Mutating a minibinder against a Bacteroidota VOC domain-containing protein

The target is a VOC domain-containing protein from Bacteroidota, or possibly one domain of it: MENRLQFHHVGTLVDNMDDAIKHYSELFGPDNISPVIAIGSQNVNVCFVKMADESFIELVESCSEDSVVARLVKKRVTYYHIGYKVDNITATVSELEQMDYRPMEYFYSEAFEGKRCIFLFSPDTHLIELIEK

The starting binder is a miniprotein of 78 residues: MMTQNEFIDLLKRKIRDGKKELEENFDIDGNPRARELYEEGKAILAELEEVYRRNEPNADRVYMYARSVILRMRAALA

A model of the two together, with the target as the first chain:
């Protein structure tokens, strides 16, 4: 692909954000845990665990039965998606569509200073997120 | 480029195939986990049909759950 995907995070569903933060604080140290941020359009809370060089584990907690992940959490799904930063999100979406990726709806994320984000399904049902730099 | 209807058809096909394989590999009435997955497959097919029929513009919750059903069927059959 001409547009590069810069790895940013692995999205991981958690049953309880407070418990997950305690665990990851012990594992990675409390200085590497972000504040909890609510993502209104997705009805989730997120928290980033810094690993190295701008790479993160994104802890995702469902806020309501209306969240995009509520039924996944009920079924004990854990690994959710991989997130990438991109310079040109619309061009990157177009290239992925040519590879039979199915884009979902754009949203703006409080976790990324209101930057534009989008999830895509691969033909093999892998889930990725693009985040506009 | 895949349209929304083509994507729905792809998801439906993967779910139908998974349901058929569950029937072929399990006694659905005697295996609670396989029965639950089979019934989930029936339910999400109905939801996908409703998305198609209404041409819903924001069906991400349905697609996310459909993916989960497909993957869990594959895991049960592995």
């Amino acid at each position: 692909m001409e547009n590069r995907l810069q790895f940013h995070h692995v999205g991981t569903l958690v049953d309880n954000m407070d418990d997950a933060i305690k665990h990851y604080s012990e594992l990675f140290g409390p200085d590497n845990i972000s504040p909890v941020i609510a993502i209104g359009s997705q009805n989730v809370n997120v928290c980033f665990v810094k690993m190295a060089d701008e790479s993160f584990i994104e802890l995702v907690e469902s806020c309501s039965e209306d969240s995009v992940v509520a039924r996944l959490v009920k079924k004990r799904v854990t690994y959710y998606h991989i997130g990438y930063k991109v310079d040109n999100i619309t061009a990157t979406v177009s290239e992925l569509e040519q590879m039979d990726y199915r884009p979902m709806e754009y949203f703006y994320s409080e976790a990324f200073e209101g930057k534009r984000c989008i999830f895509l399904f691969s033909p093999d049902t892998h889930l990725i997120e693009l985040i506009e730099k | 480029m895949m349209t929304q209807n083509e994507f729905i058809d792809l998801l439906k096909r993967k779910i139908r195939d998974g349901k058929k394989e569950l029937e072929e590999n399990f006694d659905i009435d005697g295996n609670p986990r396989a029965r639950e997955l089979y019934e989930e497959g029936k339910a999400i097919l109905a939801e996908l049909e409703e998305v198609y029929r209404r041409n819903e513009p924001n069906a991400d919750r349905v697609y996310m759950y459909a993916r989960s059903v497909i993957l869990r069927m594959r895991a049960a059959l592995a």

The site on the target includes a hydrophobic patch formed by V68, L72, Y80, M104, F119, F121 and L127. Around it, the target presents the positively charged R71 and K75 on a helix, R102 and E105 on a loop, and a turn running from S122 to H126. The binder lays helix 3 across the patch, while helix 2 faces the charged helix and helix 1 reaches the loop and the turn.

All structures and binding changes here are computed predictions, unconfirmed by measurement. Each mutant is made from the parent sequence, meaning the best design so far, and is compared with it. Residues belong to the binder unless marked as the target's.

1. K14R/E40R/Y65L alters all three helices. In the parent sequence, K14 rests against target T125, E40 forms a salt bridge with target K75, and Y65 lies against target R71. Introduce these mutations and what you get is a steep decline in predicted binding. The mutant cannot be placed reliably on the target, so there are no new contacts to read. Repulsion between R40 and target K75 is a plausible cause, but the three mutations cannot be separated.

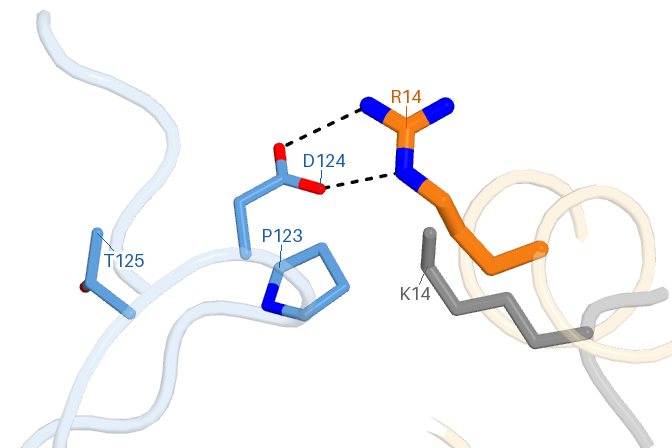
K14R beside target P123, D124 and T125, with the old side chain in gray, the new one in orange and the target's residues in blue. These views use one predicted model apiece and draw its polar contacts as dashes; the discussion ignores those that don't recur across predictions.

2. R67K changes a helix 3 arginine that touches target F121, T125 and L127 and hydrogen-bonds to the backbone of target T125. The mutant's modelled grip is hardly tighter or looser than before, and the parent sequence stays. The lysine bonds to the backbone of target S122 and T125, and K14 gains a salt bridge with target D124. These polar gains may roughly offset the loss of the arginine's packing.

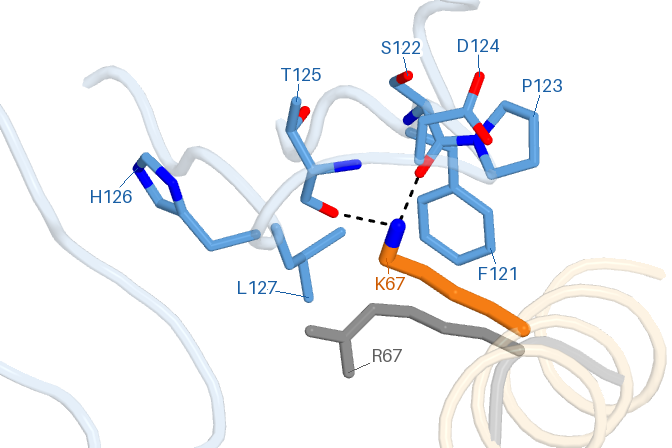
R67K beside the target stretch from F121 to L127.

3. R67A cuts the same arginine back to a methyl group, removing the long side chain that reaches target T125 and L127. With this mutation, affinity is expected to increase, and the mutant becomes the parent sequence. A67 still touches target F121, while M64 gains contact with target V68 and L71 with target H126. A small residue probably lets helix 3 settle more closely, and avoids holding a charge against a hydrophobic surface. Giving up a hydrogen bond can evidently be worthwhile.

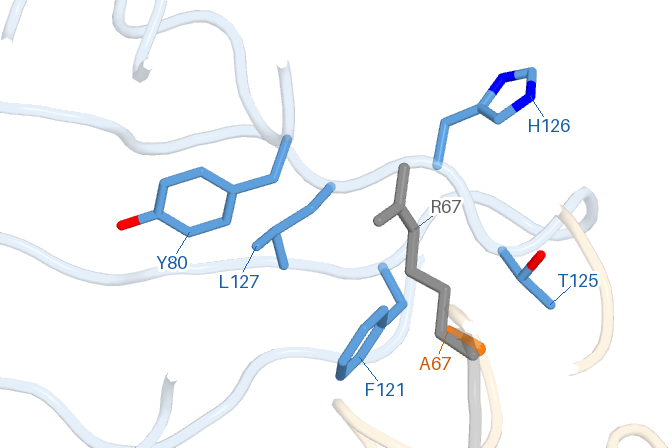
R67A with target Y80, F121, T125, H126 and L127.

4. M1F/A67S/R72F replaces residues that touch target E97, F121 and K75, respectively. On a quick pass through the prediction, the combination seems to hurt binding badly. No dependable bound arrangement emerges. Serine may put an unsatisfied hydroxyl against target F121, or either new ring may fit poorly, but there are no contacts to decide between these ideas.

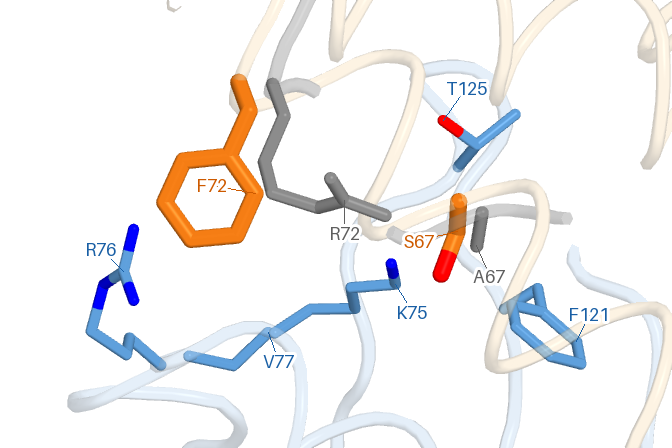
R72F and A67S with target K75, R76, V77, F121 and T125.

5. E40D shortens the acid that both leans on target K75 and pairs with its charge. The predicted outcome is essentially no change in affinity, so E40 stays in the parent sequence. D40 keeps the salt bridge without the packing, and Y65 picks up contact with target L72. Charge seems to matter more than reach at this position.

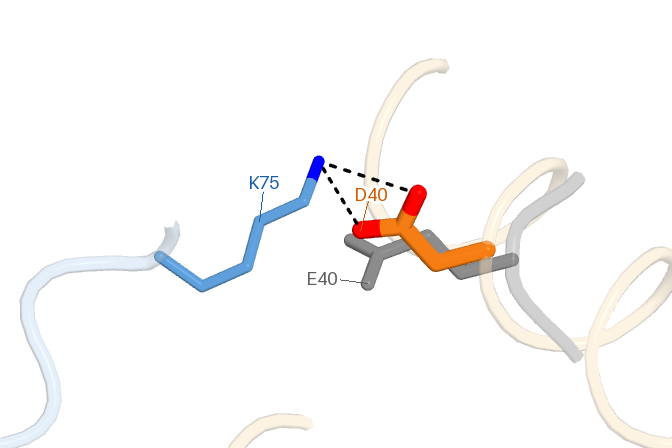
E40D beside target K75.

6. K14E/Y65F reverses the charge next to target T125 and removes the hydroxyl from the ring against target R71. Introduce the pair and what you get is a large decline in computed binding, with no trustworthy placement on the target. E14 could be repelled by the nearby target D124, although this mutant alone cannot assign the loss to either mutation.

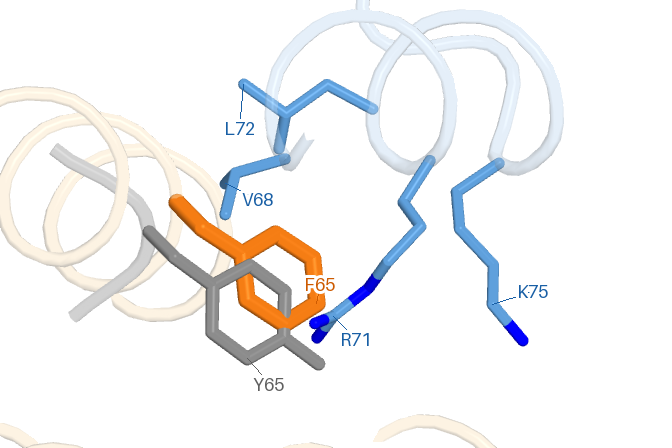
Y65F with target V68, R71, L72 and K75.

7. M1G/M64L replaces two methionines: M1 touches target E97, and M64 sits among target V68, M104, F121 and L127. This mutant's predicted grip is tighter than before, and both mutations enter the parent sequence. G1 makes no lasting contact and L64 keeps the partners methionine had, so the contacts do not explain the gain. Leucine has fewer rotatable bonds and may lose less freedom on binding, but neither mutation is tested alone.

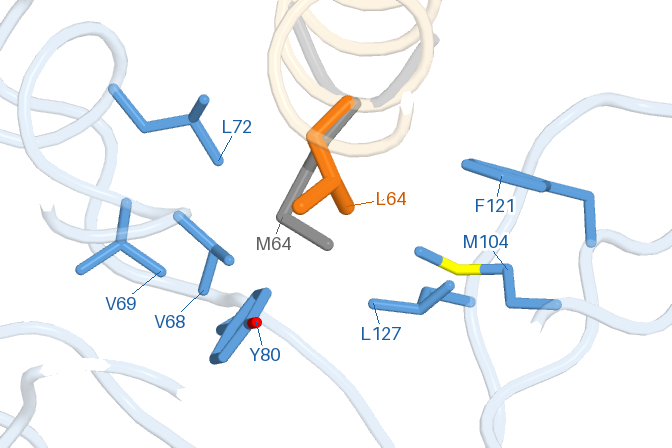
M64L among target V68, L72, Y80, M104, F121 and L127.

8. E40F/Y63F/R72F places phenylalanine at three positions. Beforehand, E40 pairs with target K75, R72 lies along that same lysine, and Y63 touches target F121. With these mutations, affinity is expected to decrease sharply. The complex has no reliable modelled structure. Losing the acid at position 40 is a reasonable suspect, as is R72F, which also appears in mutant 4.

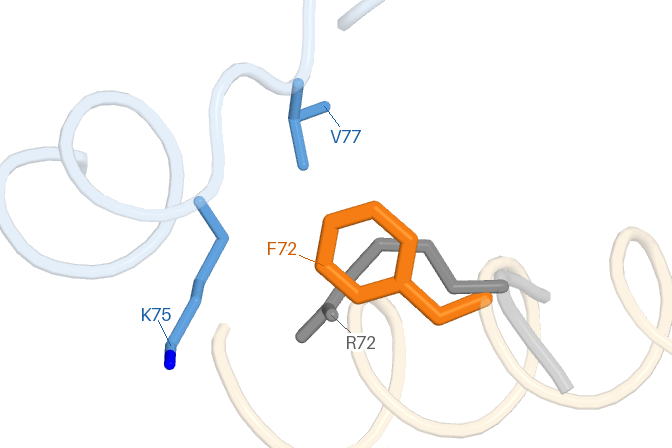
R72F, laid onto the parent sequence's pose, with target K75 and V77.

9. Y65F now comes alone, taking the hydroxyl off the tyrosine beside target R71. At a glance, the prediction seems binding-neutral, and the mutation is not kept. F65 lies against target R71 and K75, which suggests that the hydroxyl is dispensable. This points to K14E as the likelier problem in mutant 6, though the parent sequence has changed in between.

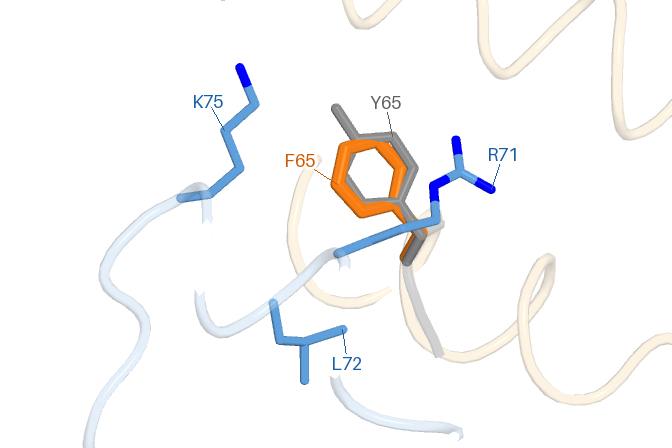
Y65F with target R71, L72 and K75.

10. L71Q puts an amide in place of the leucine touching target H126. The predicted outcome is about the same affinity, leaving the parent sequence as it is. Q71 hydrogen-bonds to target T125 and the backbone of target D124, and R74 gains a salt bridge with that aspartate. Polar groups must shed water to make such bonds, which may explain why the trade comes out even.

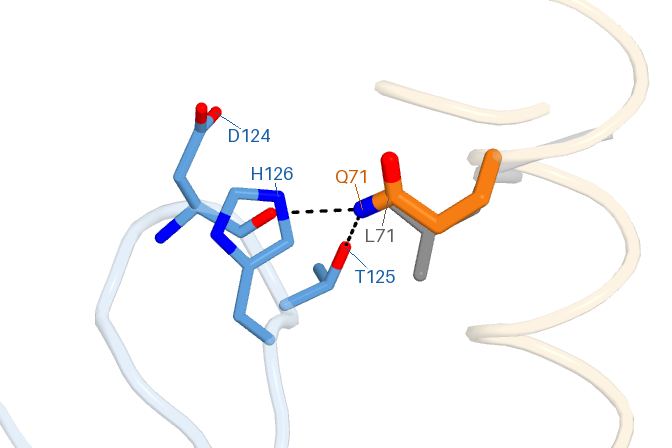
L71Q with target D124, T125 and H126.

11. E47L swaps the helix 2 glutamate that pairs with target R71 for a hydrophobic residue. Introduce it and what you get is a severe decline in predicted binding. No convincing complex remains. Leucine cannot balance the arginine's charge, and because the mutation stands alone, it is reasonable to infer that this salt bridge helps anchor the binder.

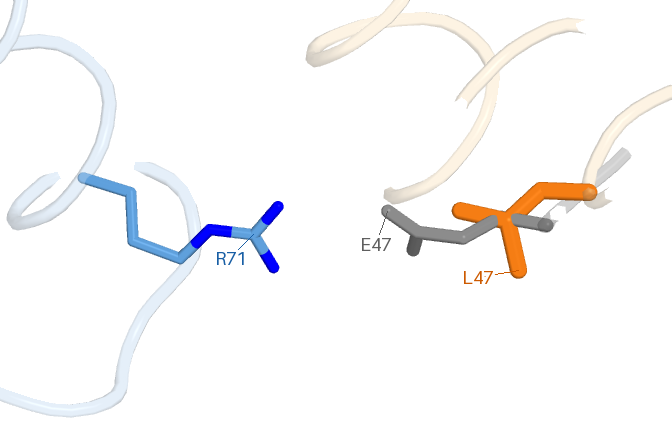
E47L beside target R71.

12. Q4D/F7V/L11N reworks helix 1, where F7 lies against target R102 and F121, Q4 grazes target R102, and L11 just reaches target T125. The mutant's modelled grip is far looser than before, and its position on the target is uncertain. Valine probably cannot fill the space of the aromatic ring, and asparagine may weaken the helix, but the loss belongs to the set as a whole.

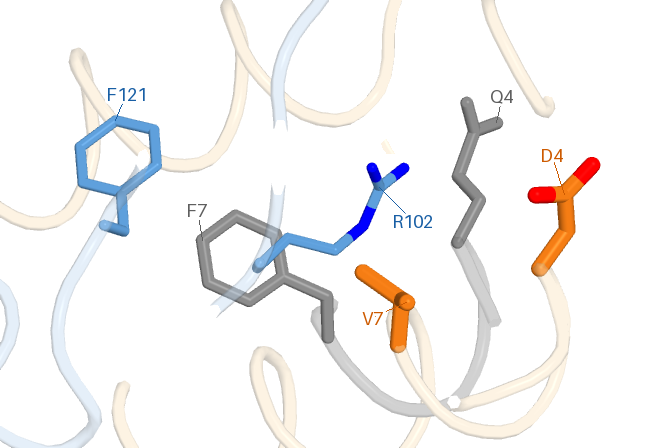
F7V and Q4D, laid onto the parent sequence's pose, with target R102 and F121.

13. V62D adds an acid to helix 3, where valine makes only glancing contact with target R71. In this case, affinity is predicted to decrease greatly. No credible binding arrangement is found, and so slight an original contact does not explain the loss. Valine may support the binder's own helix packing, which a charged residue with low helix propensity could disturb.

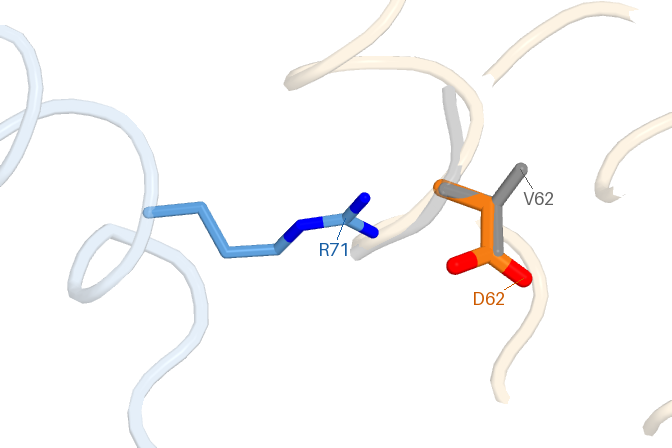
V62D, laid onto the parent sequence's pose, with target R71.

14. Q4K/R61E changes Q4, at the fringe of target R102, and R61, which touches target D66 and V68 and bonds to the backbone of target E65 and S67. On a quick pass, the pair seems neutral for computed binding, and it is not carried forward. K4 remains marginal, while E61 keeps contact with target V68 and forms a salt bridge with target R71. That bridge may compensate for the lost backbone bonds.

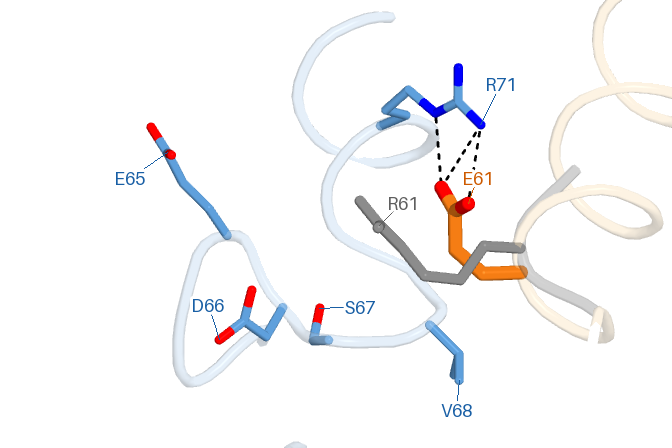
R61E with target E65, D66, S67, V68 and R71.

15. G18N/E40D/L71Q changes a helix 1 glycine with no persistent target contact, the acid paired with target K75, and the leucine against target H126. The predicted outcome is a gain of affinity, and all three mutations join the parent sequence. N18 stays off the target, D40 keeps the salt bridge, and Q71 bonds to target T125, H126 and the D124 backbone. M2 also engages target D100 and R102, while L64 loses some packing. E40D and L71Q are each neutral in earlier mutants, so replacing glycine may steady helix 1, or the mutations may help only together.

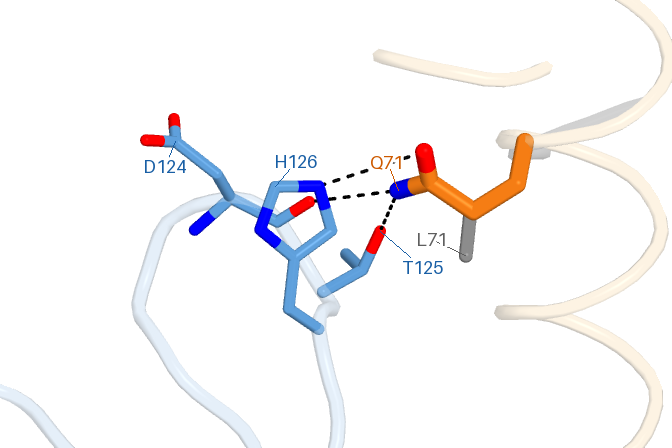
L71Q beside target D124, T125 and H126.

16. N58R/A67H enlarges a loop residue that brushes target E105 and the alanine against target F121. Introduce both and what you get is a decline in predicted binding, so neither is kept. Yet R58 forms a salt bridge with target E105, and H67 touches target F121 and H126 and bonds to the backbone of target S122 and T125. Elsewhere, M2 loses its backbone bond to target R102. H67 recreates the bonds seen with lysine, so bulk here may again keep helix 3 from settling, though N58R could share the blame.

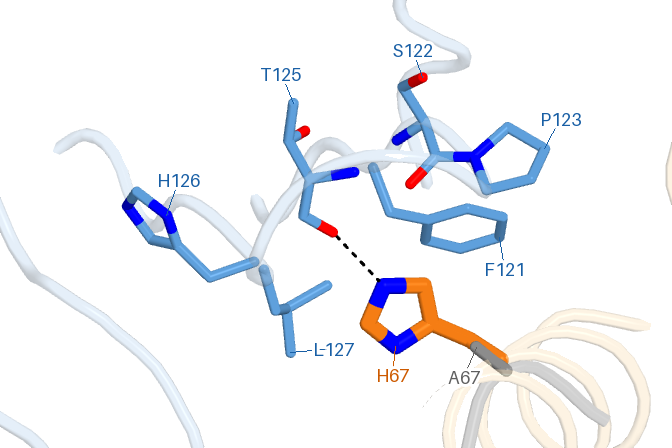
A67H with target F121, S122, P123, T125, H126 and L127.

17. D60F replaces a helix 3 aspartate that touches target M104 and sits near the like charge of target E105. The mutant's computed grip is tighter than before, and it becomes the parent sequence. The ring reaches target V68, M104, F119, F121 and L127, while N58 settles against target M104 and E105, and L10 against target P123. The likely benefit is twofold: a repulsion disappears, and more of the hydrophobic patch is covered.

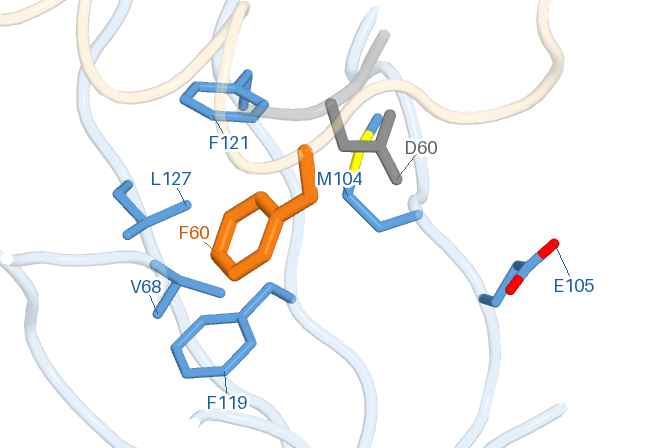
D60F among target V68, M104, E105, F119, F121 and L127.

18. M2Q/F60L changes the methionine against target D100 and the ring that spans the hydrophobic patch. With these mutations, affinity is expected to decrease, and the parent sequence stands. Q2 has no stable contact, L60 keeps most of the ring's partners but misses target L127, and L64 loses touch with target Y80. Leucine may fill the patch less completely, although its effect cannot be separated from that of M2Q.

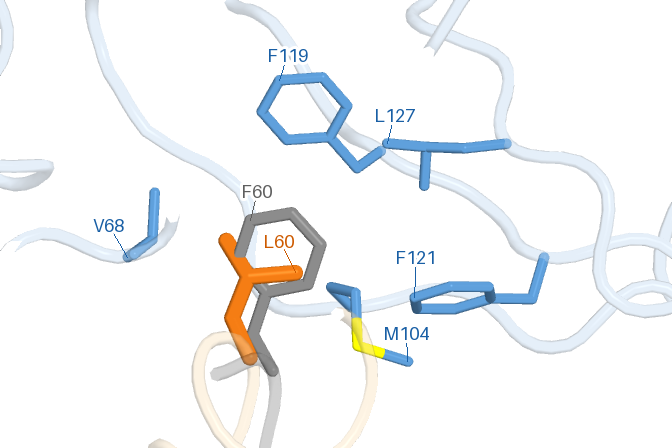
F60L among target V68, M104, F119, F121 and L127.

The best design overall is mutant 17, which carries M1G/G18N/E40D/D60F/M64L/R67A/L71Q. It has a confidently modelled interface and is predicted to bind far better than the starting binder.

Its sequence is: GMTQNEFIDLLKRKIRDNKKELEENFDIDGNPRARELYEDGKAILAELEEVYRRNEPNAFRVYLYAASVIQRMRAALA

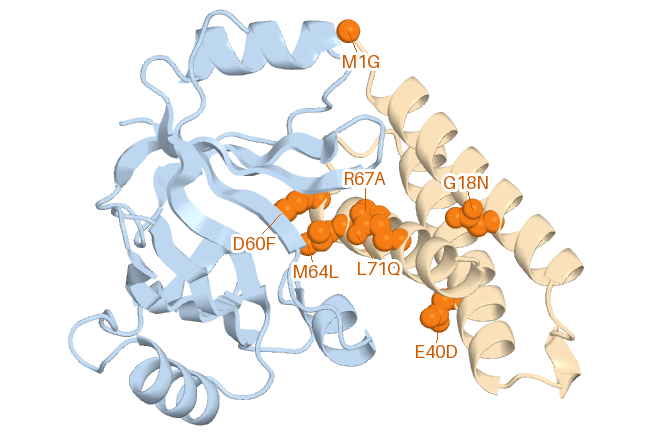
The whole final complex, with the target in pale blue, the binder in pale orange and the side chains that differ from the start as orange spheres.

Against this target, the predictions favor a helix 3 with a closely fitting hydrophobic face. That means a large aromatic residue at position 60 for the patch around target M104, F119 and F121, an aliphatic residue such as leucine at 64, and a small alanine at 67 against target F121. F7 and Y63 add further packing on target F121, although neither is tested alone.

Around that center, the predictions favor acids facing the target's basic helix: E47 for target R71, and either glutamate or aspartate at 40, alongside E36, for target K75. There is more latitude at position 65, which accepts tyrosine or phenylalanine, at 71, which accepts leucine or glutamine, and apparently at 61, where either charge finds partners.

The clearest things to avoid, by these predictions, are a hydrophobic replacement for E47 and an acid in place of V62. Evidence from combined mutations also argues against an acid at 14, losing the acid at 40, shrinking F7 or F60, phenylalanine at 72, and restoring bulk at 67. Extra hydrogen bonds and salt bridges do not by themselves ensure better predicted binding here, and the gains traceable to a single mutation both come from replacing a charged residue at the hydrophobic patch with a nonpolar one of suitable size.